The surface that this nanobody covers on its target, a kinase from Clostridia or possibly one domain of it, is built from strands and adjoining loops. It is rich in acidic side chains, with a tryptophan and a tyrosine set among them.

Target sequence: MRLQTVQDALNQKNIRFEYTEEDGCGSLDFMFRGLKFHVWEYHDGVWGAETNIYEAGRSEDIEGDYEEKIAGEILSWPDMINN

Starting nanobody: QVQLVESGGGSVQAGGSLRLSCAASGSTVSDLRTGWYRQAPGKQRELVAAILTSGETTYADFVKGRFTISRDNAKNTVYLQMNSLKPEDTAVYYCKARPLRSLVKTGKYDYWGQGTQVTVSS

Backbone model:
Amino acid sequence: MRLQTVQDALNQKNIRFEYTEEDGCGSLDFMFRGLKFHVWEYHDGVWGAETNIYEAGRSEDIEGDYEEKIAGEILSWPDMINN
Amino acid sequence: QVQLVESGGGSVQAGGSLRLSCAASGSTVSDLRTGWYRQAPGKQRELVAAILTSGETTYADFVKGRFTISRDNAKNTVYLQMNSLKPEDTAVYYCKARPLRSLVKTGKYDYWGQGTQVTVSS
Repeated sequence: MRLQTVQDALNQKNIRFEYTEEDGCGSLDFMFRGLKFHVWEYHDGVWGAETNIYEAGRSEDIEGDYEEKIAGEILSWPDMINN
Repeated sequence: QVQLVESGGGSVQAGGSLRLSCAASGSTVSDLRTGWYRQAPGKQRELVAAILTSGETTYADFVKGRFTISRDNAKNTVYLQMNSLKPEDTAVYYCKARPLRSLVKTGKYDYWGQGTQVTVSS
């Protein structure tokens, strides 16, 4: 199972997600505050992920320490808006 | 469909420079992760450099300080500036593009150019 650092952040925030894996790459899909988010791994000479975690309408690719960056963003999300 | 056309290859003496170009059509290069790969005879294809949709760059360890990848959105073209060339850089260089999965209607994620030969003589 991949994207463990991101999965741990989602669990800590009590956010439900779907995990899938294809060709050794993990994919996470989830909802937060009514918006759809994704983290889709790729391997293209290096590991990376396509994600819209920073803005729900805008997907981008991230390489390097992408799990830590994505998990950090999720952990920064407010808890109060969906009371 | 994304189409890629490489140019700028050729023969050069060791220590020389070349600039490779990868002209894209069918998609805006700012929506593509674009990379340069090379394959020398008897070796596996390897990543040389990539430029992400964000504009951030990645380089293979063997490249450090010699090559620079860049993108010109107005010309829809990605470049590889190759300096301080060595005979071991002799290979066919390929441009590869990967569009964002969120933007494609099909499952096709990999588009390759035809390749351009780089030959570095001692």

Residues are numbered sequentially along each chain, without an antibody numbering scheme. Every structure and effect described here comes from a computed prediction of the interface, and none is measured.

At the start, the binder's R33 (CDR1), Y37 (framework) and K96 (CDR3) converge on target D44. CDR2 meets target D61 and E63, while CDR3 also reaches target S27, W40, Y42, E50 and E60. Each trial alters the working design, meaning the best design so far.

Trial 1 pairs L52R in CDR2 with S102Q in CDR3, and the modelled interface deteriorates sharply. Binder L52 originally rests against target D61 and E63, and S102 hydrogen-bonds to target E50. The variant cannot be placed reliably, despite adding a positive charge near acids, and neither substitution can be blamed alone.

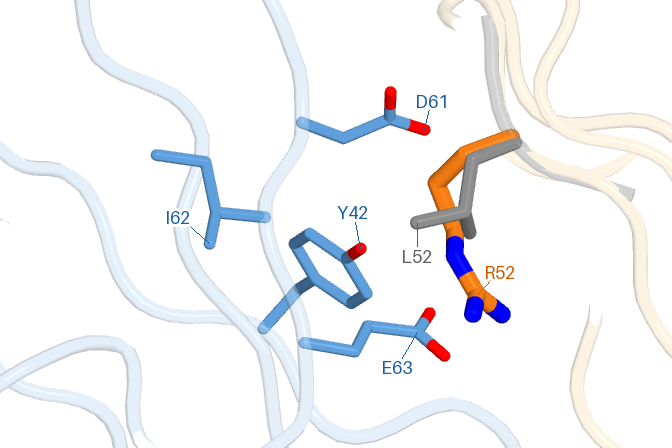
L52R overlaid on the earlier pose near target Y42, D61, I62 and E63, with the old side chain gray, the new orange and target residues blue. These views use one predicted model apiece and draw its polar contacts as dashes; a bond that most other predictions lack is treated as absent in the text.

In trial 2, R33Y sends computed binding far down. The arginine lies against target Y42 and forms salt bridges with D44 and E63, whereas the tyrosine variant has no dependable pose. A neutral ring probably cannot replace a charge shared between these carboxylates.

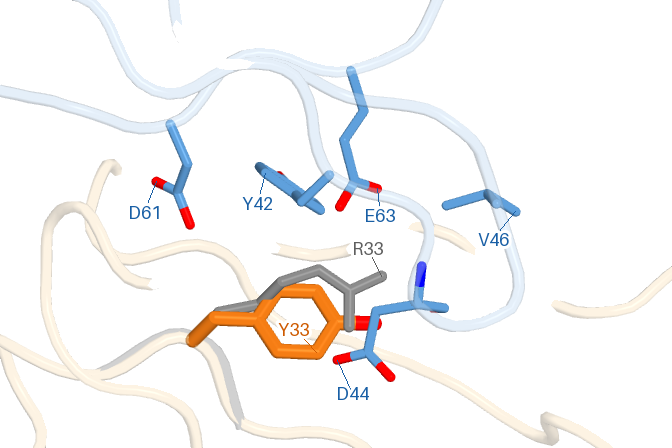
R33Y overlaid on the earlier pose near target Y42, D44 and E63.

Trial 3 introduces L100F and T106G in CDR3 and comes out ahead in the prediction. Binder L100 touches target E50 and E60, and the broader phenylalanine also covers S59 and D61. Binder S102 gains contacts with target W40 and S59, although R33 and T53 lose hydrogen bonding. Position 106 makes no lasting contact either way, so the ring is the likelier, though unproven, cause. Both substitutions are kept.

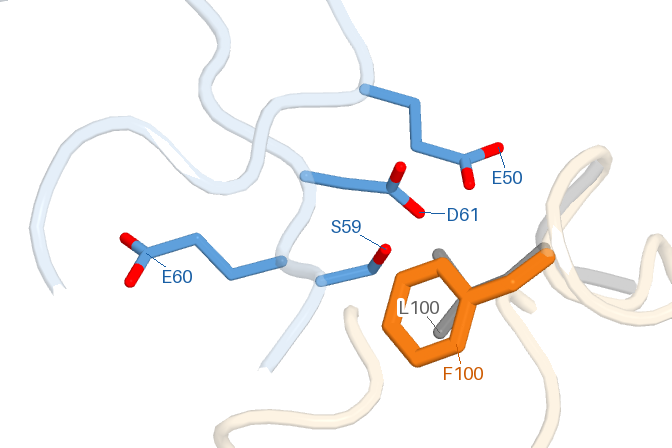
L100F beside target E50, S59, E60 and D61.

With F100P and S102Y in trial 4, predicted affinity is lower. Proline only grazes target E50, giving up the ring's broad coverage. The tyrosine lies against target W40 and S59 but lacks serine's hydrogen bonds to E50 and S59. Either loss could account for the result.

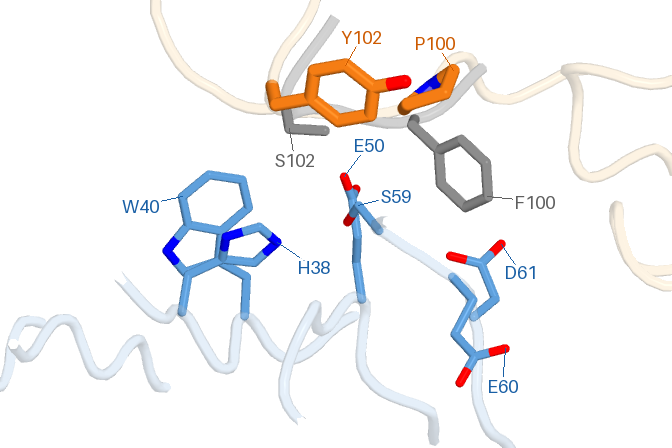
F100P and S102Y near target W40, E50, S59 and D61.

Trial 5, combining T58I in CDR2 with R98W in CDR3, is predicted to diminish binding greatly. In the working design, T58 hydrogen-bonds to target E63 and R98 leans on target Y42. No trustworthy pose emerges for the variant, though hydrophobic replacements may suit this acidic surface poorly.

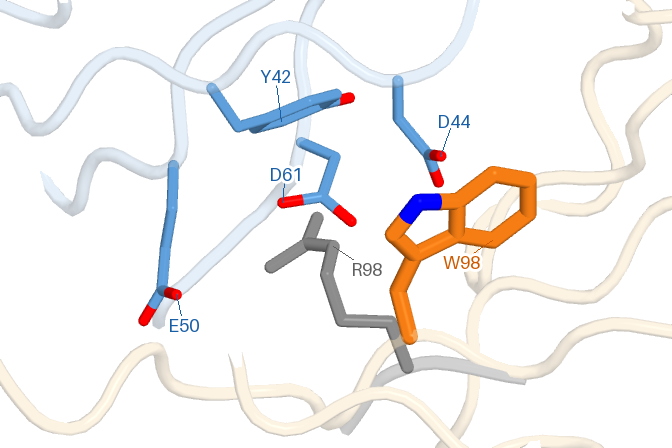
R98W overlaid on the earlier pose near target Y42, D44, E50 and D61.

F100Y and S102D, in trial 6, come out behind in the prediction. Tyrosine preserves the ring's packing and adds a hydrogen bond to the backbone of target S59. Aspartate keeps the backbone bond to target E50 and touches H38, but loses the side-chain bond to E50. Repulsion between the neighbouring acids is a plausible cost.

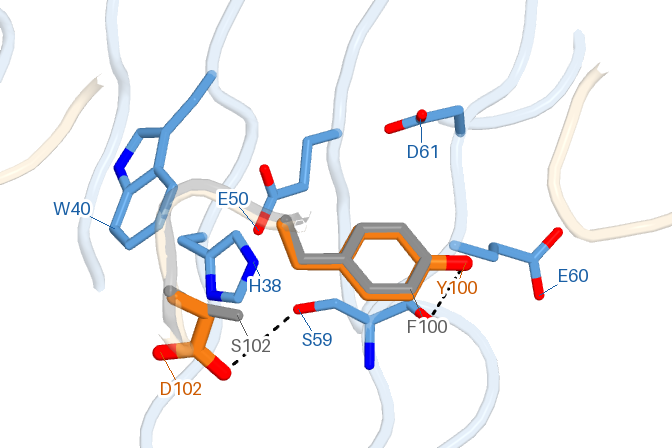
F100Y and S102D near target H38, W40, E50 and S59.

Trial 7 makes R98Q alone, and computed binding drops steeply. Glutamine does not maintain arginine's contact with target Y42, the pose shifts, and binder Y37 and K96 lose some of their hold on target D44. The arginine's length or charge seems to help seat the nanobody.

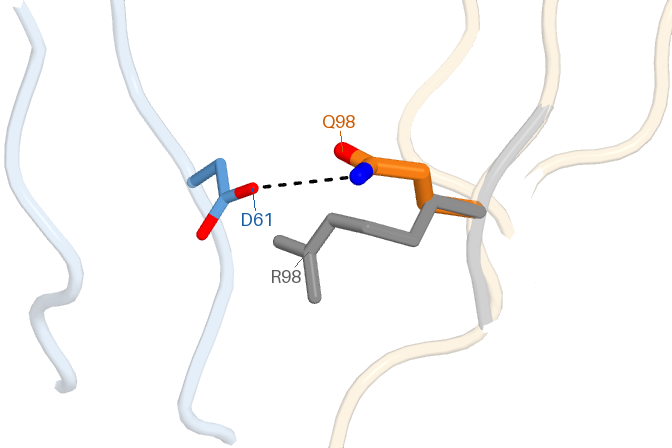
R98Q near target D61, with the old binder overlaid on the new pose.

Predicted affinity is much lower with R33K and L52K in trial 8. The original residues together engage target Y42, D44, D61 and E63, but the variant's placement is too uncertain to assign contacts. Retaining positive charge at binder position 33 is not enough in this pairing.

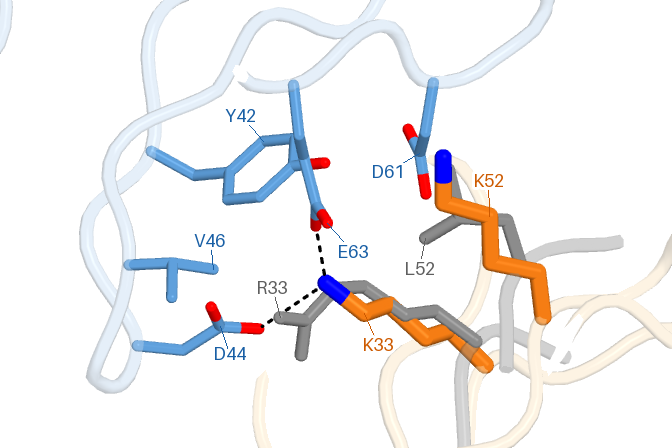
R33K and L52K near target Y42, D44, D61 and E63.

Trial 9 makes S102A, and the modelled interface improves. Alanine gives up the hydroxyl's hydrogen bonds to target E50 and S59 while keeping the packing on W40 and the backbone bond to E50. Those side-chain bonds may not repay the cost of removing water from the hydroxyl. A102 joins the working design.

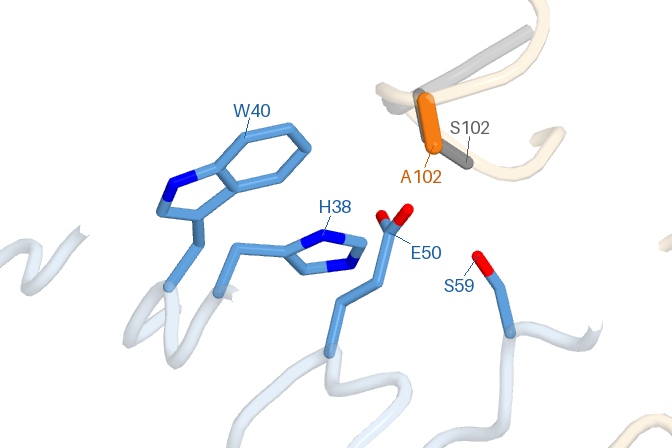
S102A beside target H38, W40, E50 and S59.

In trial 10, R98T with F100H is predicted to diminish binding. Binder R98 by now forms salt bridges with target E50 and D61 besides touching Y42, whereas threonine merely brushes D44. Histidine hydrogen-bonds to target D61 but packs only against E50. Lost charge pairing and reduced coverage may both contribute.

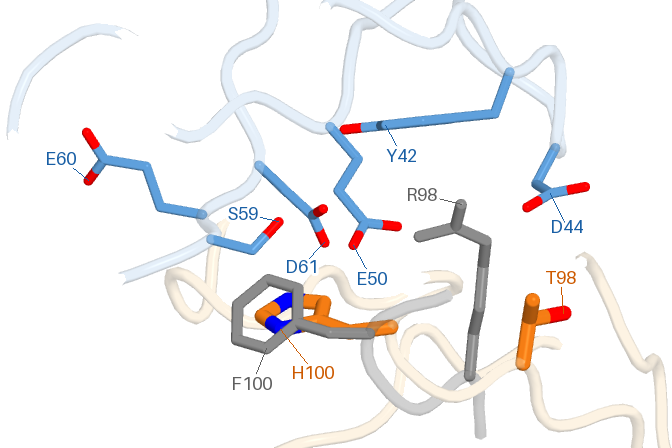
R98T and F100H near target Y42, D44, E50 and D61.

Trial 11 combines K96Y and A102F, and computed binding goes down. Tyrosine replaces lysine's salt bridge to target D44 with a hydrogen bond, and binder Y37 loses a bond to the same acid. Phenylalanine adds contact with target H38 and S59, and binder R98 pairs with D44, but these gains apparently do not compensate.

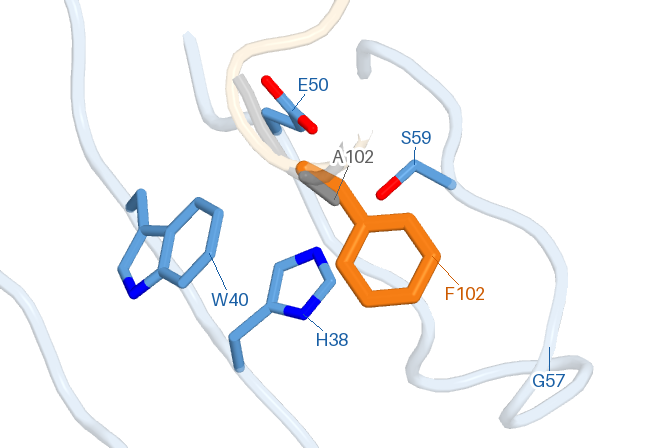
A102F near target H38, W40, E50 and S59.

L52V and A102L leave trial 12 far behind in the prediction. The shorter valine still touches target E63 but no longer D61, while leucine keeps alanine's contacts with target W40 and E50. So small a change in contacts does not explain the size of the drop.

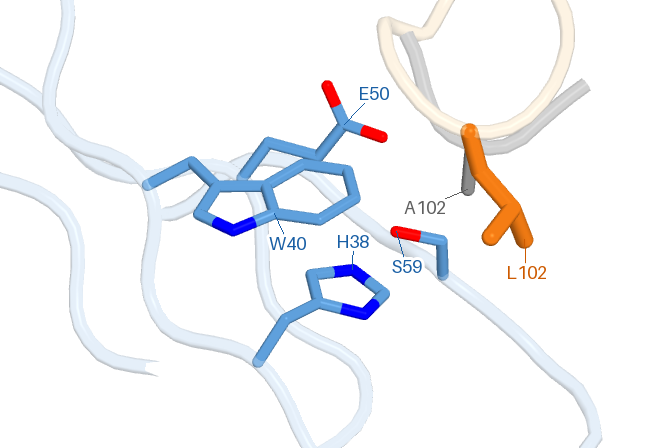
A102L beside target H38, W40, E50 and S59.

In trial 13, with R101I and A102T, the modelled interface deteriorates severely. Both original CDR3 residues lie against target W40 and bond through their backbones to E50. The variant has no reliable pose; adjacent beta-branched side chains might disturb that backbone arrangement.

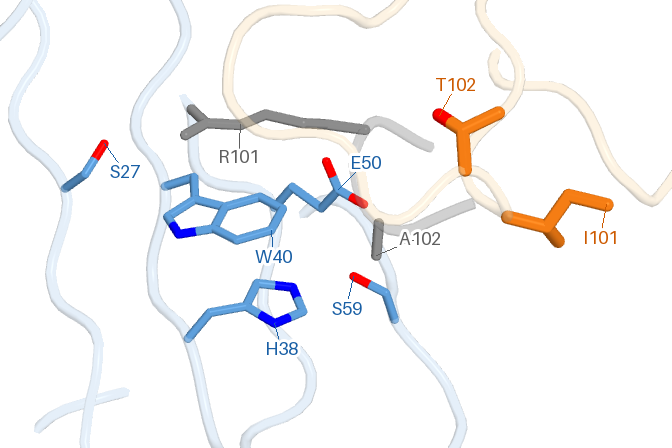
R101I and A102T near target S27, W40 and E50.

Trial 14 makes F100R alone, and predicted affinity is lower. Arginine gains a salt bridge to target D61 but stops packing against S59, E60 and D61. Binder R33 also switches from target E63 to D61. Even among acids, this position appears to gain more from a flat ring than from a complementary charge.

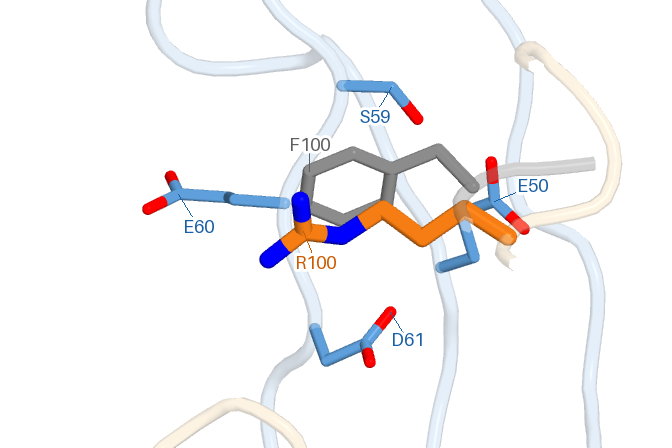
F100R beside target E50, S59, E60 and D61.

Computed binding falls heavily with L52T and R98F in trial 15. The substitutions replace a leucine resting on target D61 and E63 and an arginine paired with E50 and D61. Without a credible pose for the variant, lost charge pairing is only one possible explanation.

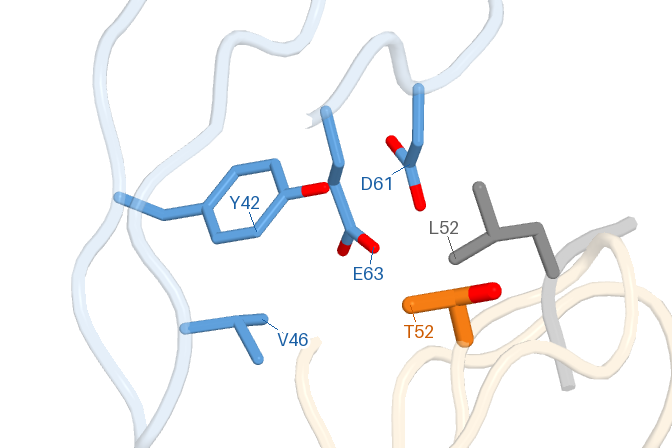
L52T near target Y42, V46, D61 and E63.

R101W, in trial 16, is predicted to diminish binding drastically. The arginine lies along target W40 with its backbone bonded to E50, while the tryptophan variant finds no settled placement. As isoleucine also fares poorly here, albeit in a pair, the site may need a long, flexible cation.

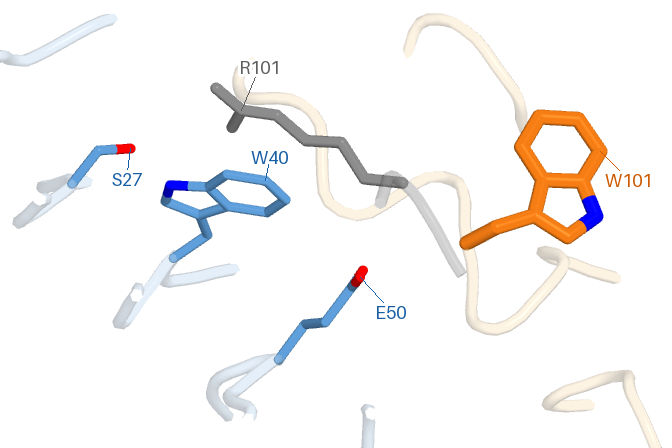
R101W overlaid on the earlier pose near target S27, W40 and E50.

Trial 17 pairs T53V in CDR2 with K105P in CDR3, and predicted affinity is higher. Neither position holds a persistent target contact before or after, so contacts do not explain the gain, although proline could stiffen the loop. Both substitutions enter the working design.

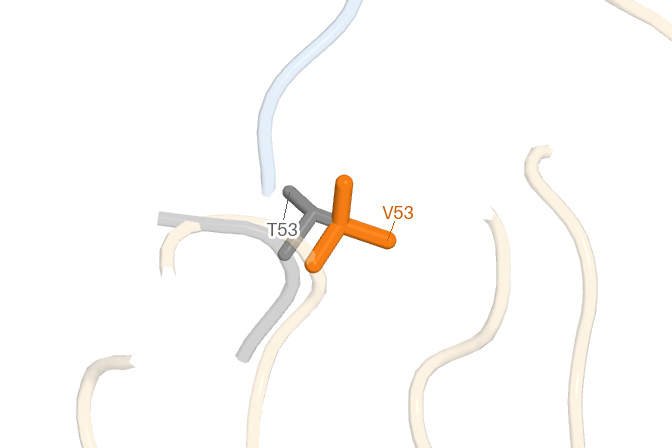
T53V, with no target residue close enough to draw.

In trial 18, E56S in CDR2 comes out behind in the prediction. The glutamate has no stable contact, and serine only skims target E63. Binder R33, however, trades its salt bridges with target D44 and E63 for E50 and D61, suggesting that removing this charge acts indirectly.

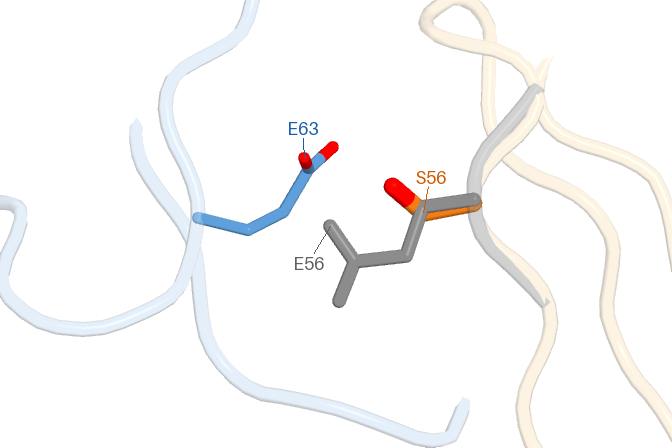
E56S near target E63, with the old binder overlaid on the new pose.

Trial 19 makes D110G in CDR3, and computed binding is essentially unchanged. Although the aspartate lies near target D44 in the starting design, neither it nor glycine now holds a contact. Binder R98 gains salt bridges to target D44 and D61, perhaps offsetting contacts that R33, Y37 and K96 lose with D44. The substitution is not kept.

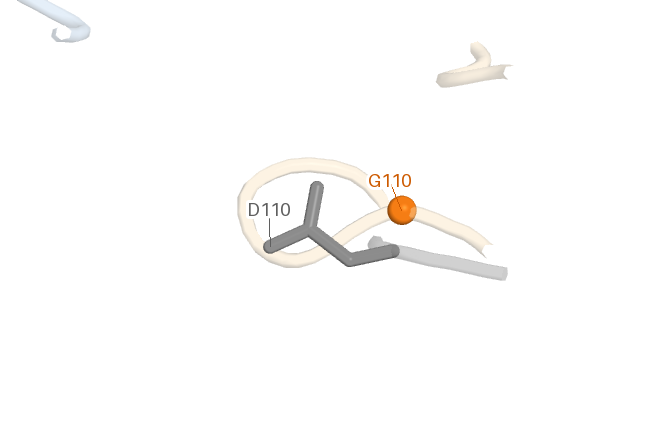
D110G, with no target residue near enough to show.

The best design overall is that of trial 17, carrying T53V, L100F, S102A, K105P and T106G. It comes out far ahead of the start in the prediction, with a confidently modelled interface.

Final nanobody: QVQLVESGGGSVQAGGSLRLSCAASGSTVSDLRTGWYRQAPGKQRELVAAILVSGETTYADFVKGRFTISRDNAKNTVYLQMNSLKPEDTAVYYCKARPFRALVPGGKYDYWGQGTQVTVSS

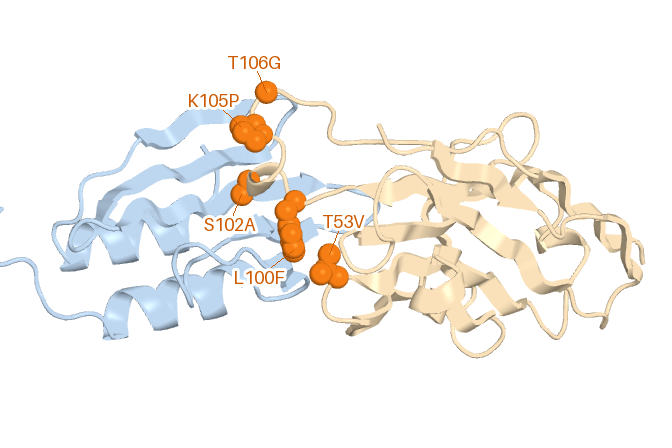
The final complex, with the target pale blue, the binder pale orange and side chains that differ from the start as orange spheres.

Against this target, the predictions favour a binder that surrounds target D44 with positive charges and hydrogen-bond donors, supplied here by R33, K96 and Y37, with R33 also reaching target E63. Nearby, binder L47 covers target G45 and V46, L52 lies across target D61 and E63, and the hydroxyl of T58 bonds to E63. In CDR3 they favour phenylalanine at 100 to span target E50 and S59 to D61, followed by arginine at 101 and a small alanine at 102, both packed against target W40 with their backbones bonded to E50. Arginine is also preferred at binder position 98, although its contacts vary between models and are not a steady part of the final interface.

The predictions disfavour an aromatic ring in place of binder R33 or R101, a neutral residue at 98, arginine at 100 and serine at 56. Replacing L52 or putting anything larger than serine at 102 also accompanies lower predicted affinity, though only paired substitutions test this. An added salt bridge or hydrogen bond does not by itself raise computed binding on this acidic surface, where the favoured designs broaden the packing while preserving the existing arginines and the backbone bonds to target E50.